User: The target is 4a-hydroxytetrahydrobiopterin dehydratase from Paracoccaceae.

Its sequence: MTAVCLPCSEATPRLVPDDCRARMGGLHSDWVLDPAATCITRSFAFKGFAKPVQLANLCAWYAEKSGHHPDIAFGWGYARVTYTTHEIGGLSEVDFATAEGLDRLLA

The starting antibody Fv: VH: QVQLKQSGPGLVQPSQSLSITCTVSGFSLTRYALHWVRQSPGKGLEWLGVIQMAGFKEYNTPFTSRLSINKDNSKSQVFFKMNSLQSNDTAIYYCARTLGAGLYLLLYWGQGTLVTVSA VL: DILLTQSPVILSVSPGERVSFSCRASQSVGGLVHWYQQRTNGSPRLLIKYTKYVDSGIPSRFSGSGSGTDFTLSINSVESEDIADYYCQQSYQFPVTFGAGTKLELK

Predicted complex (target, then binder):
Amino acid sequence: MTAVCLPCSEATPRLVPDDCRARMGGLHSDWVLDPAATCITRSFAFKGFAKPVQLANLCAWYAEKSGHHPDIAFGWGYARVTYTTHEIGGLSEVDFATAEGLDRLLA
Amino acid sequence: QVQLKQSGPGLVQPSQSLSITCTVSGFSLTRYALHWVRQSPGKGLEWLGVIQMAGFKEYNTPFTSRLSINKDNSKSQVFFKMNSLQSNDTAIYYCARTLGAGLYLLLYWGQGTLVTVSA
Amino acid sequence: DILLTQSPVILSVSPGERVSFSCRASQSVGGLVHWYQQRTNGSPRLLIKYTKYVDSGIPSRFSGSGSGTDFTLSINSVESEDIADYYCQQSYQFPVTFGAGTKLELK
Repeated sequence: MTAVCLPCSEATPRLVPDDCRARMGGLHSDWVLDPAATCITRSFAFKGFAKPVQLANLCAWYAEKSGHHPDIAFGWGYARVTYTTHEIGGLSEVDFATAEGLDRLLA
Repeated sequence: QVQLKQSGPGLVQPSQSLSITCTVSGFSLTRYALHWVRQSPGKGLEWLGVIQMAGFKEYNTPFTSRLSINKDNSKSQVFFKMNSLQSNDTAIYYCARTLGAGLYLLLYWGQGTLVTVSA
Repeated sequence: DILLTQSPVILSVSPGERVSFSCRASQSVGGLVHWYQQRTNGSPRLLIKYTKYVDSGIPSRFSGSGSGTDFTLSINSVESEDIADYYCQQSYQFPVTFGAGTKLELK
């Protein structure tokens, strides 16, 4: 694994699970917090393959613009977008702010 | 040892262009965005724009027509250019690096470049 | 744009006193408020990140709190080296904005 390890003084603070659960209320209802509060995922269902590819490209564009990158999975009929802060192995304020921004973009 | 060193002029004539180079060390421009902020008596601290790791640029709306931010990753340099300066552009201009990739929290700041636009 | 209103404009205190700096956002910014110190002729220096997380190397007398729209920076015992201007900044949405600052001075 080649996750970027920043010095402790530069580390993005990790949110505790209760704070993560509280922040879910500010997101689109399709976002799901994992039980360990380490990531948030929004899943999309589509017909065919073209729209999943279009969504993946939009999310990739938004990741480059915002500077915070999700994991993107897609295939026939679906796409999934997952935010986490890789360098801390969990969720930060940046994950929630970026997810809120994606919700606005897709609204 | 993260360092951001700024170069550029101090006195600029009206309608001229401002060019500032931010030379960085201790990190790679392929891993961190670089932001520009200015500080003036009239407007305080004002965010001007960013160049992201992959070269994506975003400028604050009032500056979109006259601001250009570019970089050379191999030289570890970010280039700030602003055209058509007026007296109210007199400010200290800073380059700043974020805490982490894609974050808009400014951890390391350059020393600042005082730019005075003469009347 | 999100307006950050800092109050008061000037704080005059004696050494050893507790002081608080107020930052109010024109809309909710979650926990994405950061505090900077700027001494005369210096560049801004990050103090507090994400509302409450003290940056490395910052004295323990500094603390931050708040949520949503109301944020506070506190110094529990002011020292002469704390004479500076203090700014809040939001990174919740584009464009990044700063408050107008509060000047701390000693009586």

Where is the site?

Advisor: The modelled site spans a loop near the target's N-terminus, the helical region around Lys65, and the helix carrying Glu93 and Glu100. Numbering runs sequentially along each chain, without an antibody scheme. All structures, and all effects on binding, are computed rather than measured.

User: With the starting design as the baseline, does heavy Y104I/light L32Q weaken the interaction?

Advisor: Yes, the predicted interaction weakens greatly. Heavy Tyr104 grazes target Lys65 and Ser66, while light Leu32 rests against target Glu93 and Ala97. The variant cannot be placed reliably, and neither change can be blamed alone.

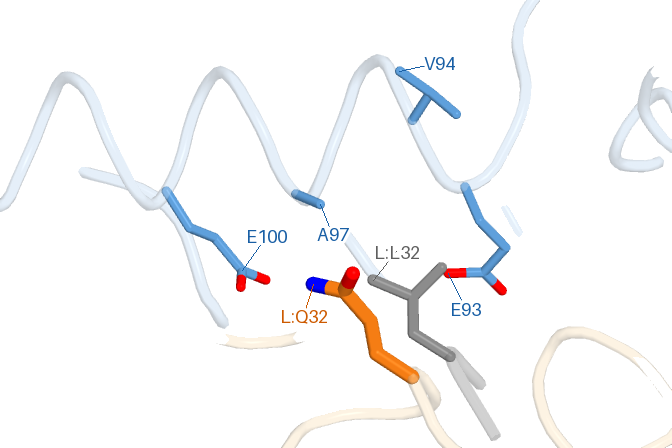
Light L32Q near target Glu93 and Ala97, with the old side chain gray, the new one orange and target residues blue. Each close-up shows one of several predicted models, with close polar atoms joined by dashes; the text follows the consensus of the predictions, so the two can differ.

User: In the model, does heavy L99E/Y108F tighten or loosen the complex?

Advisor: Neither; it fares about the same, so the baseline stays. Heavy Leu99 lies against target Glu10, whereas Glu99 meets target Ala11 and hydrogen-bonds to the Thr12 backbone. Heavy Phe108 lacks the hydroxyl that bonds to target Glu10. Gain and loss may cancel.

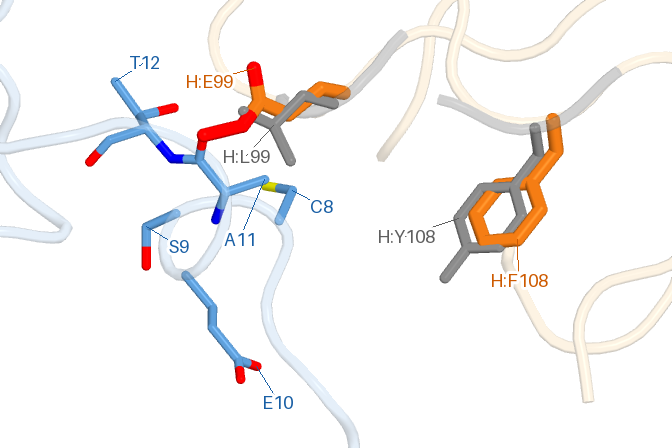
Heavy L99E/Y108F near target Glu10, Ala11 and Thr12.

User: If we make heavy G100K, do we lose affinity?

Advisor: No, we gain predicted affinity, and this becomes the baseline. Glycine has no lasting contact, while lysine reaches target Glu87, whose negative charge may suit it. The binder also shifts: the heavy Ala101 backbone bonds to target Thr12, heavy Leu103 meets target Ser66, and light Lys52 pairs with target Asp19. Heavy Gly102 loses its backbone bond to target Gly67.

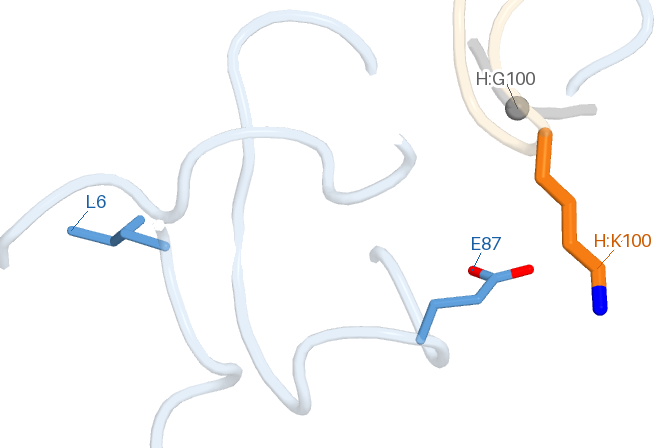
Heavy G100K with target Leu6 and Glu87.

User: Rate light S56L as positive, negative, or null for affinity.

Advisor: Null, the model suggests, so serine stays. Both side chains sit against target Ser9. Light Asp55 gains a hydrogen bond to that serine, but the links to target Thr12 and Asp19 from the previous round disappear.

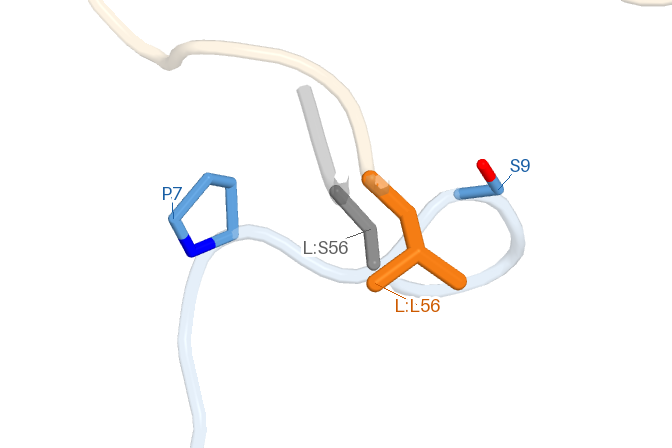
Light S56L beside target Pro7 and Ser9.

User: Is the effect of light K49W on affinity positive, negative, or null?

Advisor: Strongly negative in the prediction. This framework lysine hydrogen-bonds to the backbone of target Ala11 and leans on Pro13. Tryptophan yields no dependable pose; perhaps its rigid ring cannot replace a flexible donor reaching into the loop.

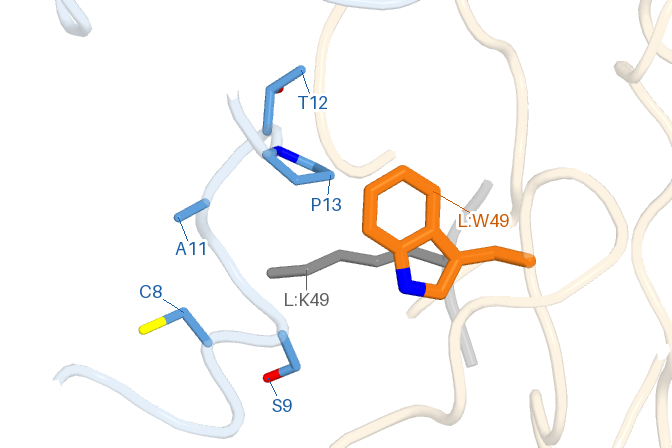
Light K49W near target Ser9, Ala11 and Pro13.

User: Does heavy A101S weaken the interaction?

Advisor: No, the modelled interaction tightens, and the change joins the baseline. This CDR-H3 position keeps its backbone bond to target Thr12 and adds a hydrogen bond to Glu87. A small hydroxyl finding a carboxylate partner probably explains the gain.

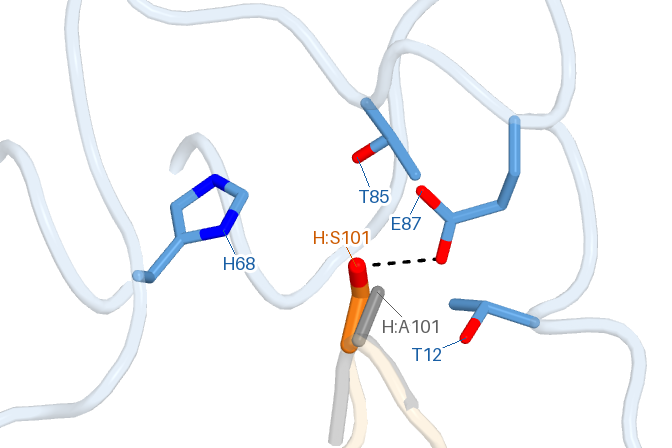
Heavy A101S with target Thr12 and Glu87.

User: Does heavy Q52S/light K49Q tighten or loosen the modelled complex?

Advisor: It loosens it greatly. Heavy Gln52 bonds to the target backbone at Lys65, and light Lys49 does so at Ser9 while touching Pro13. Shorter replacements may fail to reach, but there is no trustworthy pose, and their effects cannot be separated.

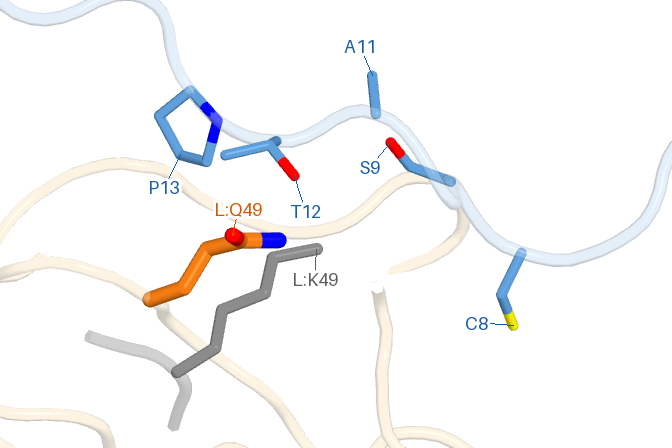
Light K49Q near target Ser9 and Pro13.

User: If we make light K49F, do we lose affinity?

Advisor: Yes, predicted affinity falls. Phenylalanine still touches target Pro13 but cannot hydrogen-bond to the Ser9 backbone, and light Tyr50 loses its packing against target Thr12 and Pro13. Hydrophobic contact alone seems a poor substitute for lysine.

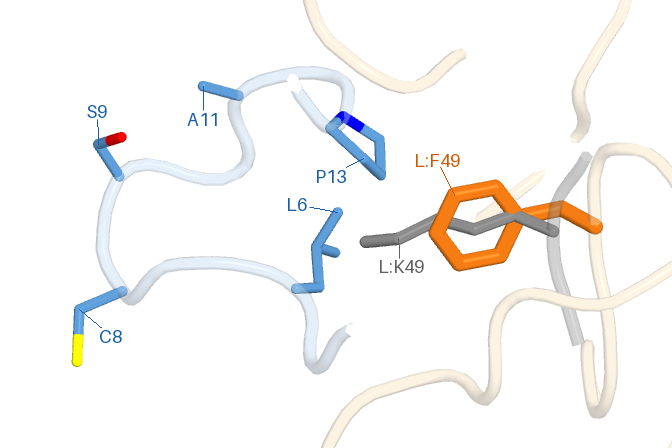
Light K49F beside target Ser9, Ala11 and Pro13.

User: How would you rate heavy L99G/light Y53L for affinity?

Advisor: Negative, going by the prediction. Heavy Leu99 contacts target Glu10 and Thr12, while glycine only brushes Glu10. Light Leu53 keeps tyrosine's contact with target Pro13, but light Lys49 loses its own, and light Gln93 gains a bond to target Arg104. Either glycine's flexibility or the missing ring could be responsible.

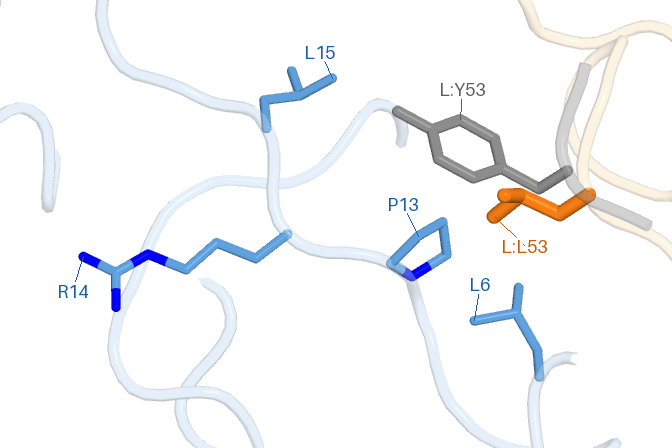
Light Y53L near target Pro13, Arg14 and Leu15.

User: Is heavy L106I/light F94Y positive, negative, or null for affinity?

Advisor: Positive in the model, and both enter the baseline. Heavy position 106 has no stable target contact either way. Light Phe94 has none either, but tyrosine lies against target Lys65 and bonds to its backbone. The hydroxyl is a plausible cause, though this round does not isolate it. Elsewhere, heavy Tyr104, light Gly31 and light Tyr92 gain contacts with target Ser66, Glu93 and Ala97 respectively, while light Lys49 leaves target Pro13.

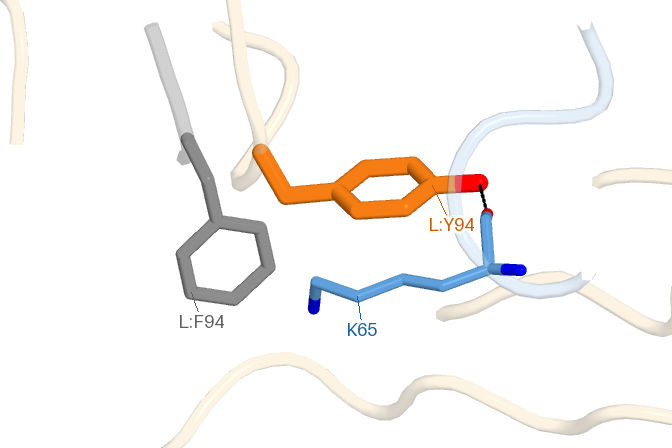
Light F94Y beside target Lys65.

User: Does light Y92D weaken the interaction?

Advisor: Yes, the computed interaction is far weaker. This CDR-L3 tyrosine covers target Ala97, Glu100 and Arg104, hydrogen-bonding to the latter two. Aspartate gives that up and puts a negative charge near Glu100, probably repelling it. Light Gly31 and Gln93 also lose their bonds to the same helix.

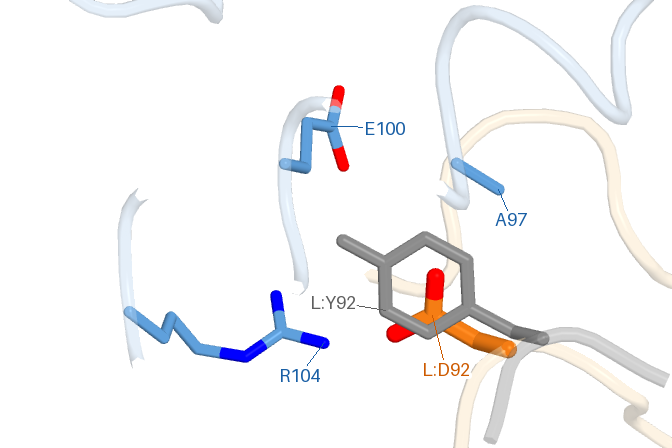
Light Y92D with target Ala97, Glu100 and Arg104.

User: In the model, does heavy L103R tighten or loosen the complex?

Advisor: It loosens it. Leucine nestles against target Ser66 and Val94; arginine contacts Val94, Ala97 and Thr98, hydrogen-bonding to the last. These contacts do not explain the loss, though partly burying a charge could be costly.

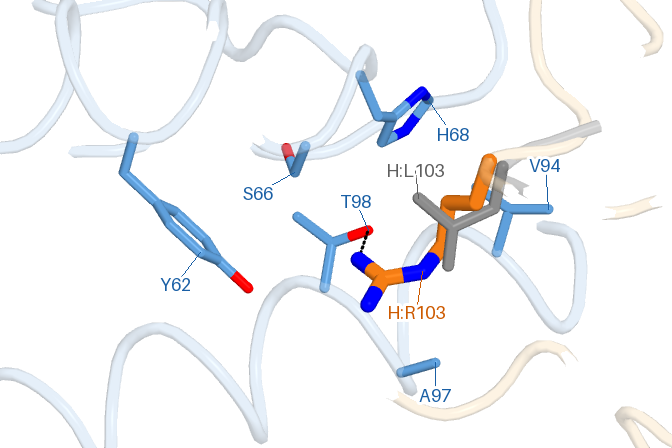
Heavy L103R among target Ser66, Val94, Ala97 and Thr98.

User: If we make heavy F56P, do we lose affinity?

Advisor: Yes, predicted affinity falls sharply. The CDR-H2 phenylalanine spreads over target Trp61, Glu64 and Lys65, whereas proline scarcely reaches Glu64. Heavy Met53 also leaves target Gly67. Lost aromatic packing is the likely cause, and proline may distort the loop too.

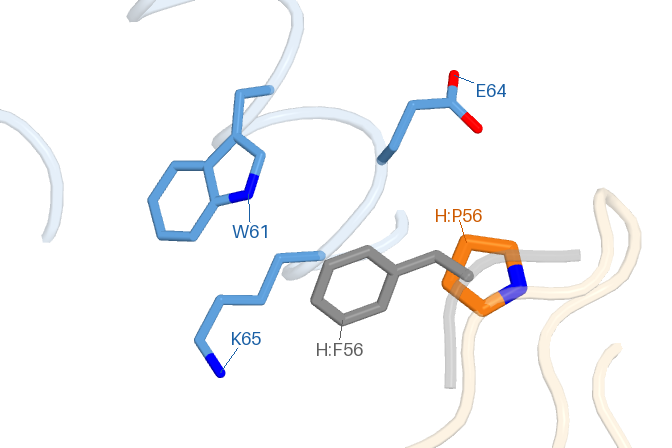
Heavy F56P near target Trp61, Glu64 and Lys65.

User: Rate heavy L99A as positive, negative, or null for affinity.

Advisor: Positive, the model suggests, making a new baseline. Alanine only skims target Glu10, where leucine packs, but the heavy Lys100 backbone now bonds to that glutamate, and heavy Leu107 and light Asp55 engage target Ser9. Heavy Met53 loses target Gly67, and heavy Tyr108 its bond to target Glu10. Alanine may let its neighbours settle closer without being as flexible as glycine.

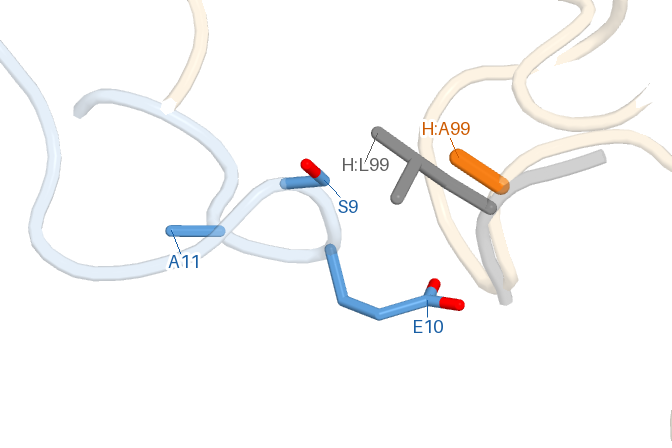
Heavy L99A beside target Ser9, Glu10 and Ala11.

User: Is the effect of light L32R positive, negative, or null?

Advisor: Strongly negative for predicted affinity. Leucine rests on target Glu93; arginine forms salt bridges with Glu93 and Glu100 and touches Ala97. Light Lys49 and Ser56 gain contacts too. However, the backbone bonds from heavy Lys100 and light Gly31 vanish, as does heavy Tyr104's packing on target Ser66. Accommodating arginine may cost more than its charge pairs return.

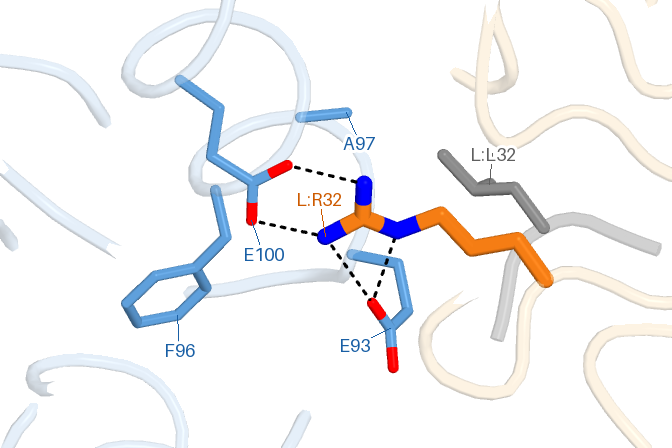
Light L32R with target Glu93, Ala97 and Glu100.

User: Does light S56T weaken the interaction?

Advisor: No, the predicted interaction is essentially unaffected, and the baseline stands. Serine grazes target Ser9, and threonine adds only glancing contacts with target Cys5 and Cys8. As with leucine, this CDR-L2 position appears tolerant.

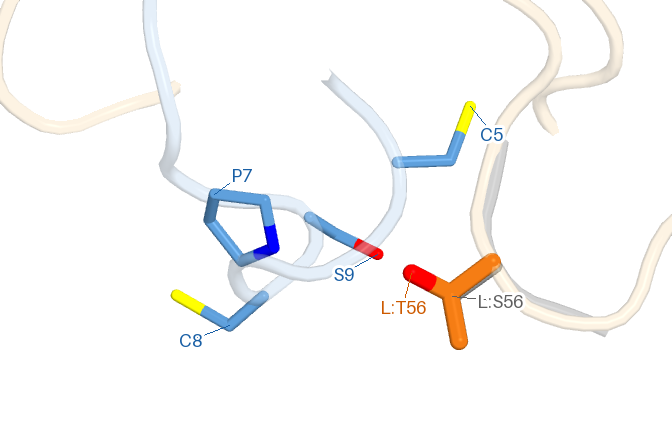
Light S56T near target Cys5, Cys8 and Ser9.

User: Which design is best overall?

Advisor: The one carrying heavy L99A/G100K/A101S/L106I and light F94Y. It is predicted to be far better than the start, with a confidently modelled interface.

Its sequence: VH: QVQLKQSGPGLVQPSQSLSITCTVSGFSLTRYALHWVRQSPGKGLEWLGVIQMAGFKEYNTPFTSRLSINKDNSKSQVFFKMNSLQSNDTAIYYCARTAKSGLYLILYWGQGTLVTVSA VL: DILLTQSPVILSVSPGERVSFSCRASQSVGGLVHWYQQRTNGSPRLLIKYTKYVDSGIPSRFSGSGSGTDFTLSINSVESEDIADYYCQQSYQYPVTFGAGTKLELK

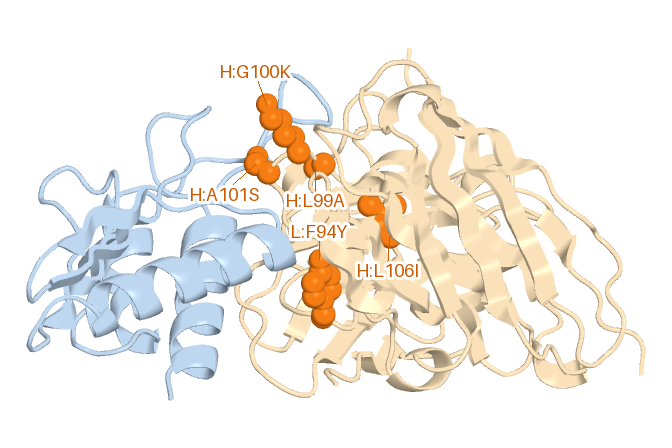
The final complex, with the target pale blue, the binder pale orange and side chains that differ from the start as orange spheres.

User: What does this target want from a binder?

Advisor: Around the target's N-terminal loop and Glu87, the predictions favor well-placed hydrogen-bond donors: light Lys49 for the loop backbone, and heavy Ser101 for target Thr12 and Glu87, alongside heavy Lys100 and a small heavy Ala99.

On the helices, they favor aromatic rings: heavy Phe56 over target Trp61, light Tyr92 across target Glu100 and Arg104, and possibly light Tyr94 at target Lys65. Leucine is preferred to arginine at heavy 103 and light 32. Salt bridges from heavy Glu58 and Arg97 to target Lys65 and Glu10 persist, though no round tests them.

The predictions argue against replacing light Lys49 with an aromatic residue, removing the ring at heavy 56, or placing an acid beside target Glu100. They also caution against adding a salt bridge at the expense of the surrounding backbone bonds and packing.